# Fitting a nanobody around a loop tyrosine

A tyrosine sits in a loop beside a proline and a methionine, offering both an aromatic face and a hydroxyl group. It belongs to our target, a DUF7683 domain-containing protein from Sulfurospirillum halorespirans, and our binder is a 123-residue nanobody. Every structure and binding change here is computed, and none is confirmed by measurement.

Target: MNMIIYEIECYEKKSDKYVKSISLPNNGDKFYRNFLNIEDNNLPMYGIEITPEIQKKFKMELNIDIDINKYYCIFAELSQ

Starting nanobody: QVQLVESGGGLVQAGGSLRLSCAASGAVDDDFVMTWFRQAPGKEREFVAAVRIDGQLQTYLPSVKGRFTISRDNAKNTVYLQMSSLKPEDTAVYYCGGGRGPGMAFLTFPGYWGQGTQVTVSS

This is the structural model for those sequences.
Amino acid sequence: MNMIIYEIECYEKKSDKYVKSISLPNNGDKFYRNFLNIEDNNLPMYGIEITPEIQKKFKMELNIDIDINKYYCIFAELSQ
Amino acid sequence: QVQLVESGGGLVQAGGSLRLSCAASGAVDDDFVMTWFRQAPGKEREFVAAVRIDGQLQTYLPSVKGRFTISRDNAKNTVYLQMSSLKPEDTAVYYCGGGRGPGMAFLTFPGYWGQGTQVTVSS
Repeated sequence: MNMIIYEIECYEKKSDKYVKSISLPNNGDKFYRNFLNIEDNNLPMYGIEITPEIQKKFKMELNIDIDINKYYCIFAELSQ
Repeated sequence: QVQLVESGGGLVQAGGSLRLSCAASGAVDDDFVMTWFRQAPGKEREFVAAVRIDGQLQTYLPSVKGRFTISRDNAKNTVYLQMSSLKPEDTAVYYCGGGRGPGMAFLTFPGYWGQGTQVTVSS
């Protein structure tokens, strides 16, 4: 089964342990590449740090809250 | 503290298959993410694939998606890269990388590297 999912992975800052994932809309690869400013289609869509600028974009455009003060957060495009 | 050892490389004709292994030993915990990178002559090391500890979710470099499959055997602390439909462009030294997230947000700087295993795909 090859479902594509998009998520924000959140890690504990002191321990680096995985804490949770935030599900993202299934808006597709092209949407998220543009959203994250990743124009090179040969670059992987995994491990992209959620910066304050990206955090604001998620809040403003998708109404998704990402607590980058509490967690280290990354964007991931994943298959099952 | 963590050692990563790759194996399984070799010479193969285009269209062929190889299976790479990466065995991890040392202080490996539940959150240790294992990845594959490769470096072709004259090029920078590039990400190939990663798999989470649970083995259920994977991500791939777009150019290898559908041809390569990463998997994980937690009982052996080993990650595999099954490579199929190999092309001459896949010729590179393949490295196993590892680290803790967000250490894996640092796809250019995983905390640990193996010594590499050569894959050569002839036309």

Numbering runs sequentially along each chain, not by an antibody scheme. Mutations are always in the nanobody, and each mutant is compared with the template, the best design so far.

## CDR1

Problem: V33 has no steady contact with the target. What does V to S at position 33 do to binding?

Solution: It improves predicted binding, and this mutant becomes the template. S33 has no steady contact either, and the nanobody's D31 loses its salt bridge to target K17, so the contacts don't explain the gain.

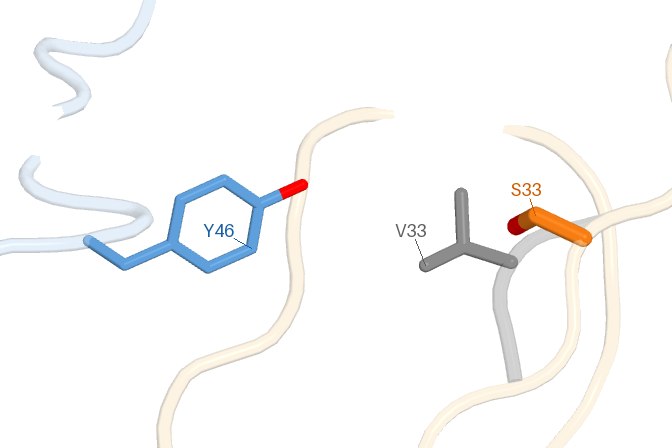
V to S at position 33 near target Y46, with the old side chain gray, the new one orange and target residues blue. These views use one predicted model apiece and draw its polar contacts as dashes; the text follows the consensus of the predictions, so the two can differ.

## CDR2 on the target's strands, and CDR3 alongside

Problem: Q58 shares a backbone hydrogen bond with target S79, while G103 grazes target Y11, Y46 and I74. Where does Q to T at position 58, with G to L at position 103, land?

Solution: Below the template, by prediction. T58 keeps the bond and L103 finds no steady partner. Leucine may fit poorly there, but the pair hides which mutation is responsible.

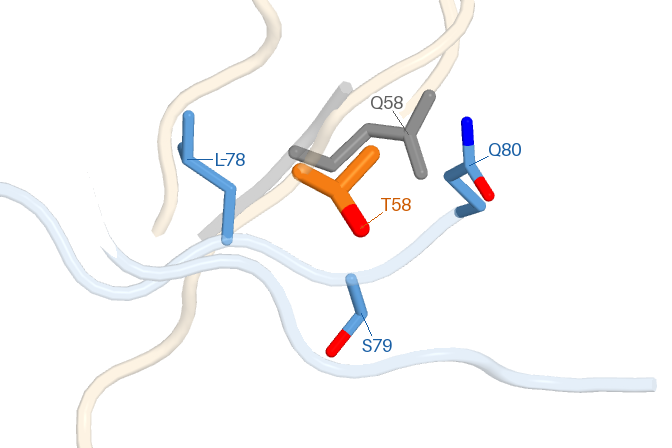
Q to T at position 58, with target L78, S79 and Q80.

Problem: L57 rests against target I5, L78, S79 and Q80, and F106 has no steady contact. What should we expect from L to R at position 57 plus F to I at position 106?

Solution: Probably diminished binding, though the prediction is uncertain. R57 keeps I5 and L78 and forms a salt bridge with target E7, while I106 stays unengaged. The new charge pair doesn't appear to carry the combination.

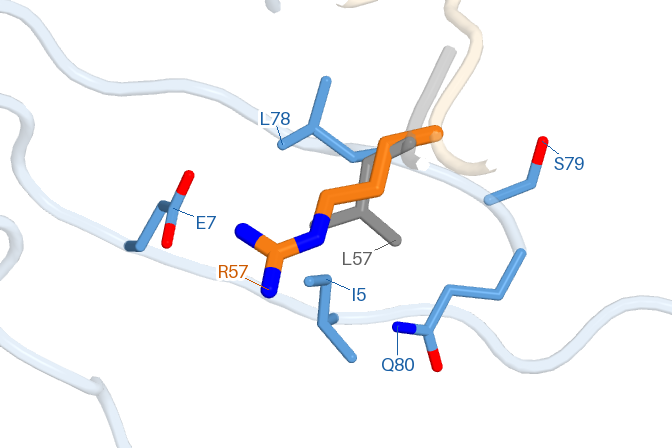
L to R at position 57, with target I5, E7, L78, S79 and Q80.

Problem: P102 lies against target Y11 and Y72. Would I regret ordering P to G at position 102?

Solution: Probably, since predicted binding gets worse. G102 only brushes target Y18. Its neighbors gain hydrogen bonds and D31 regains its salt bridge, but losing proline's ring and stiffness likely costs more.

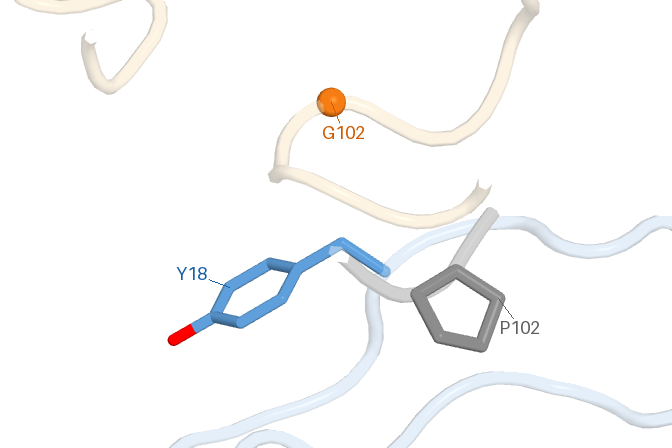
P to G at position 102, with target Y18 and the old binder laid onto the new pose.

Problem: L57 covers target I5, L78, S79 and Q80. Briefly, L to F at position 57 and binding?

Solution: Essentially no predicted effect, so leucine stays. F57 keeps all four partners and reaches target M3. The patch seems to accept a larger hydrophobe without rewarding it.

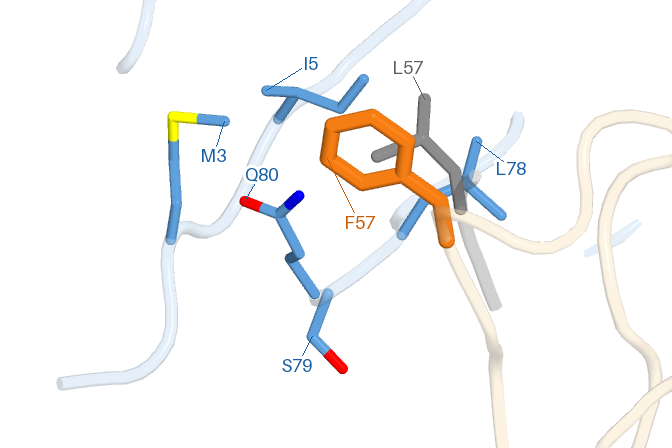
L to F at position 57, with target M3, I5, L78, S79 and Q80.

Problem: Starting from that same leucine, where does L to V at position 57 land?

Solution: Far below the template in the prediction, with no reliable bound arrangement. Valine is shorter and branches next to the backbone, so it may fail to reach a patch that leucine and phenylalanine both cover.

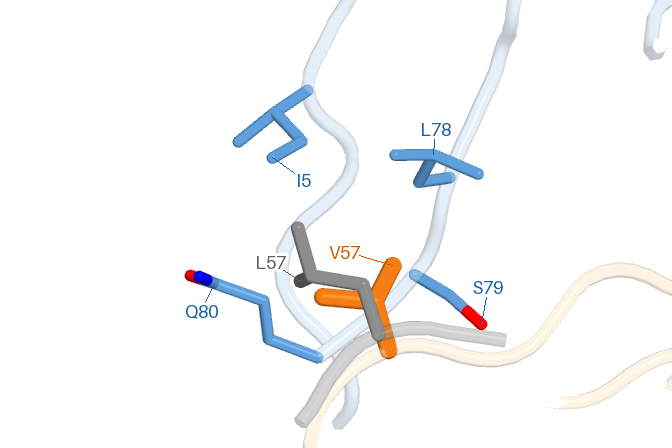
L to V at position 57, with target I5, L78, S79 and Q80.

Problem: T59 touches target Y46 and L78 and hydrogen-bonds to the E77 backbone. G101 shares a backbone bond with target D16. What comes of T to V at position 59 plus G to R at position 101?

Solution: Diminished binding is expected. V59 keeps the packing but has no hydroxyl for E77, and R101 trades its backbone bond for packing and a salt bridge with D16. Either lost bond could matter.

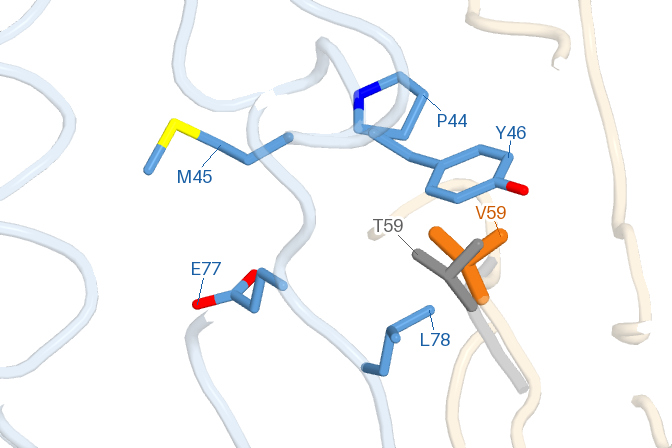
T to V at position 59, with target P44, M45, Y46, E77 and L78.

Problem: T59 both packs and hydrogen-bonds. Would I regret ordering T to I at position 59 alone?

Solution: Very likely, as predicted binding gets far worse and the model cannot place the nanobody with confidence. Like valine, isoleucine lacks the hydroxyl, and its extra bulk may also crowd the site.

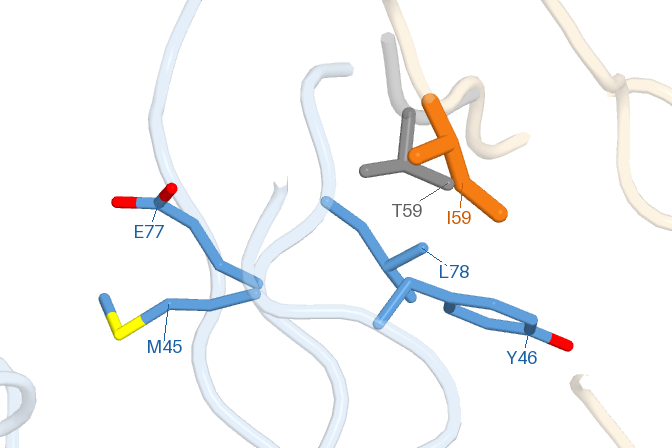
T to I at position 59, with target M45, Y46, E77 and L78.

## CDR3 and the target's D16 loop

Problem: Q58 bonds to target S79 through its backbone, and R100 leans on target D16. What does Q to T at position 58, with R to P at position 100, do to binding?

Solution: It improves predicted binding, and both mutations enter the template. T58 adds a second bond to the S79 backbone. P100 sits against D16 and K17 and shares a backbone bond with Y18. Elsewhere, the nanobody's D29 pairs with K17 and its L107 meets Y11. Proline may steady the loop and remove a positive charge near K17, though neither mutation is tested alone.

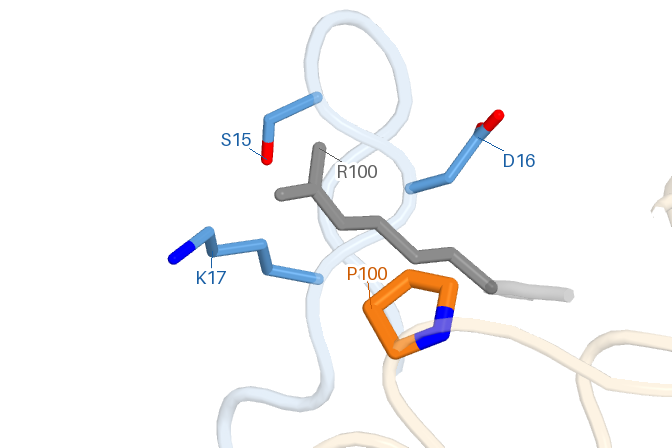
R to P at position 100, with target S15, D16 and K17.

Problem: The backbone of G103 now hydrogen-bonds to target Y11 and Y46. Where does G to L at position 103 land?

Solution: Below the template, as computed. L103 touches Y46 but loses both bonds, and the nanobody's L107 leaves target Y11, Y72 and I74. A side chain here probably pushes the loop out of place.

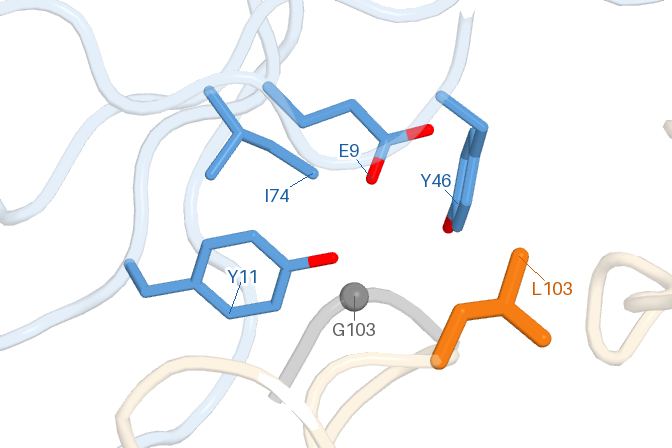
G to L at position 103, with target E9, Y11, Y46 and I74.

Problem: P102 now only skims target E9, Y11 and Y46. What should we expect from P to G at position 102?

Solution: Weaker predicted binding. G102 grazes Y18, while P100 lets go of target D16 and L107 of Y11. This suggests that the proline positions its neighbors even when it touches little itself.

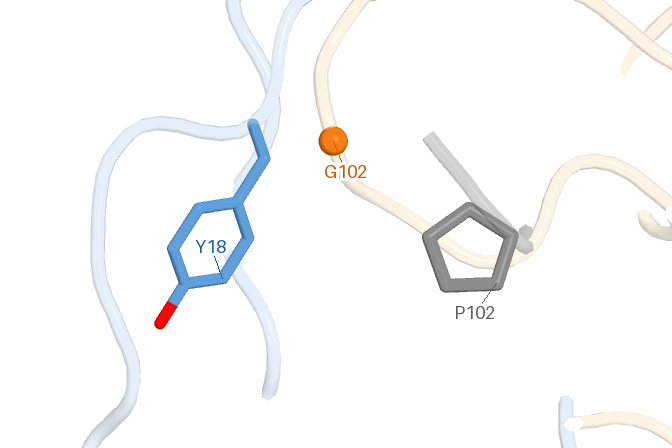
P to G at position 102, with target Y18 and the old binder laid onto the new pose.

Problem: A105 has no steady target contact. Would I regret ordering A to G at position 105?

Solution: Probably, because modelled binding gets worse. G105 brushes target I74 and P102 gains Y18, but the D29 salt bridge and the P100 contact with D16 disappear. Glycine may loosen the loop.

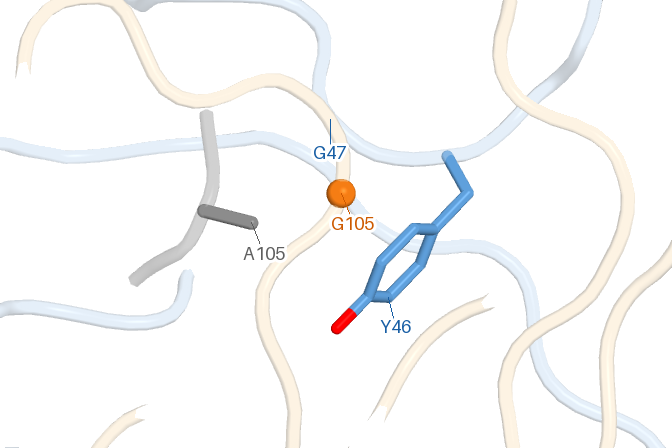
A to G at position 105, with target Y46 and G47 and the old binder laid onto the new pose.

Problem: M104 rests on target Y11 and D16. Briefly, M to F at position 104 and binding?

Solution: Predicted binding improves, giving a new template. F104 has no steady target contact, but the nanobody's L107 gains D16 while losing I74, and its T108 bonds to D16 through both backbone and side chain. The benefit is probably indirect, from a reshaped loop.

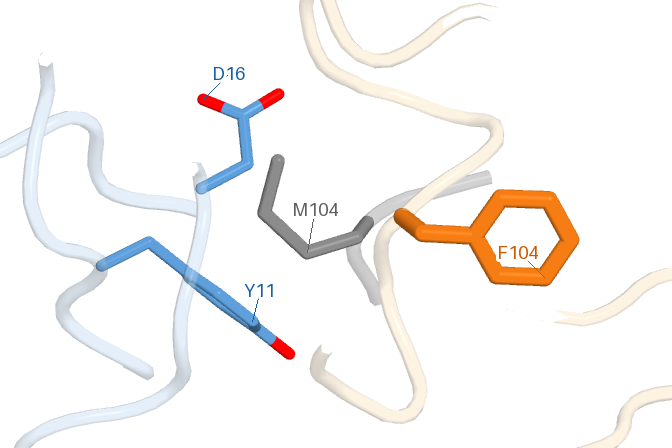
M to F at position 104, with target Y11 and D16.

## Both loops, from Y11 to L78

Problem: L57 now touches target L78 and Q80, and P102 touches Y11. Where does L to R at position 57, with P to G at position 102, land?

Solution: Far below the template, by prediction. R57 meets I5 and L78 and pairs with E7. G102 only skims Y18, and P100 loses D16, K17 and its Y18 bond, which G101 takes over. The loop seems to slip, though the blame can't be divided.

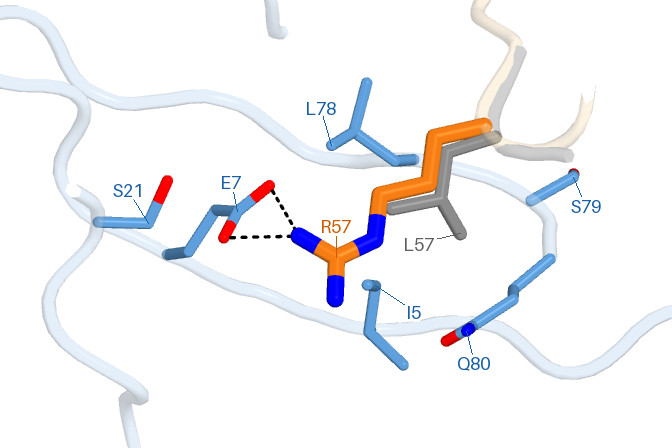
L to R at position 57, with target I5, E7, S21, L78, S79 and Q80.

Problem: F106 now lies against target Y46 and G47. What should we expect from F to I at position 106?

Solution: Greatly diminished predicted binding. I106 touches the same residues, yet P100 loses its Y18 bond, L107 leaves D16, and T108 loses its backbone bond to D16. The flat ring probably braces the loop in a way that isoleucine cannot.

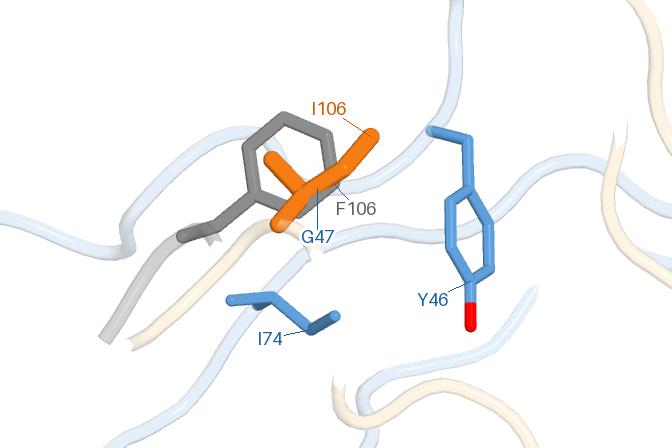
F to I at position 106, with target Y46, G47 and I74.

Problem: G103 still bonds to target Y11 and Y46. Would I regret ordering G to L at position 103 on this template?

Solution: Probably, since computed binding gets worse. L103 keeps the Y11 bond and contacts E9, Y46 and L78, but loses the Y46 bond. The nanobody's R52 also loses its bond to target S21, and P100 leaves D16 and K17. The added packing seems to displace more useful contacts.

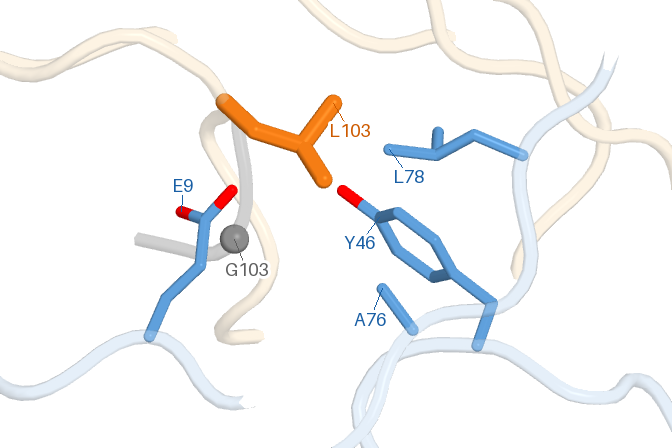
G to L at position 103, with target E9, Y46, A76 and L78 and the old binder laid onto the new pose.

Problem: P102 sits against target Y11. What does P to G at position 102 do by itself here?

Solution: It sharply impairs predicted binding. G102 has no steady partner, and P100 loses D16, K17 and Y18 as other loop residues pick up new contacts. Again, proline appears to hold the loop in register.

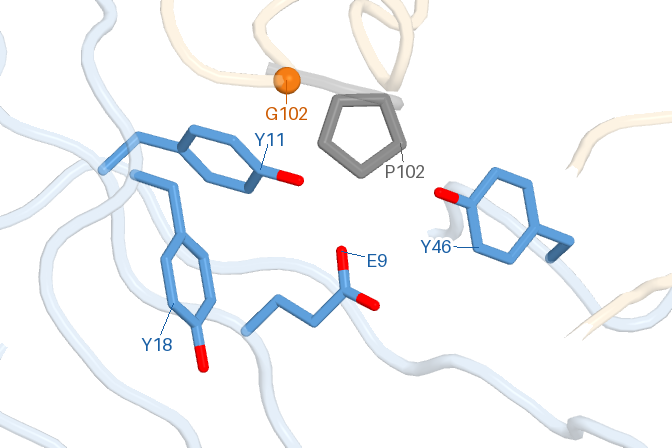
P to G at position 102, with target E9, Y11, Y18 and Y46.

Problem: L57 touches target L78 and Q80, and F106 touches Y46 and G47. Where does L to R at position 57, with F to I at position 106, land?

Solution: Far below the template in the model. R57 keeps its predecessor's partners and adds I5 and the E7 salt bridge. I106 loses steady contact, and the bonds from R52 to S21, P100 to Y18 and G103 to Y11 vanish. The isoleucine alone already causes a large predicted drop, so arginine's share is unclear.

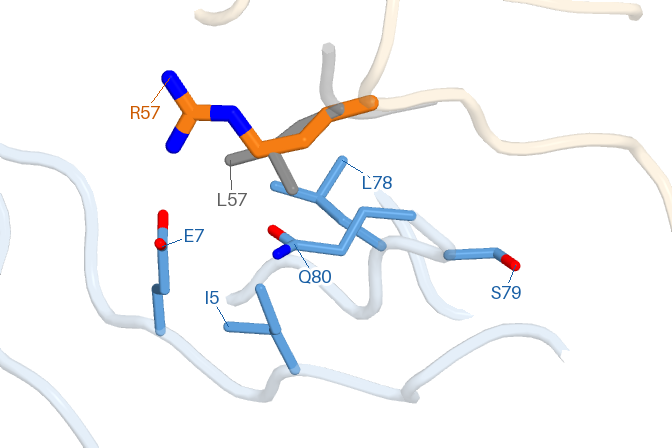
L to R at position 57, with target I5, E7, L78, S79 and Q80.

## What this target wants

The best design carries V to S at position 33, Q to T at 58, R to P at 100 and M to F at 104. It is predicted to bind far better than the starting nanobody, with a confidently modelled interface.

Final nanobody: QVQLVESGGGLVQAGGSLRLSCAASGAVDDDFSMTWFRQAPGKEREFVAAVRIDGQLTTYLPSVKGRFTISRDNAKNTVYLQMSSLKPEDTAVYYCGGGPGPGFAFLTFPGYWGQGTQVTVSS

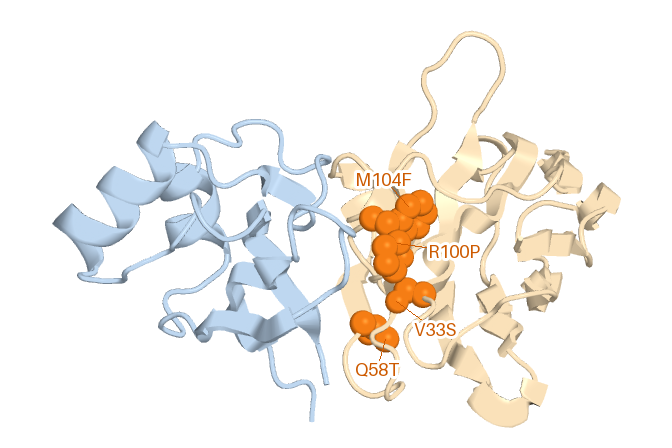
The final complex, with the target pale blue, the binder pale orange and the side chains that differ from the start as orange spheres.

In CDR2, the predictions favor leucine or phenylalanine at 57 against target L78, a backbone bond from 58 to S79, and threonine at 59, whose hydroxyl reaches the E77 backbone. Nanobody R52 pairs with target E7 and E9, D31 pairs with K17, and framework F47, L61 and P62 cover P44, though none of these is mutated here.

In CDR3, they favor a firm shape: P100 (tested only alongside T58) against target D16 and K17, P102 on Y11, glycine at 103 close to Y11 and Y46, and phenylalanine at 106 on Y46. A105 and F104 seem to help indirectly, while nanobody residues 107 to 109 gather around target D16.

The predictions argue against valine at 57, isoleucine at 59 or 106, leucine at 103, and glycine at 102 or 105. Arginine at 57 or 101 adds a salt bridge but never rescues the double mutants that carry it, so judge a new contact by what happens to the rest of the interface.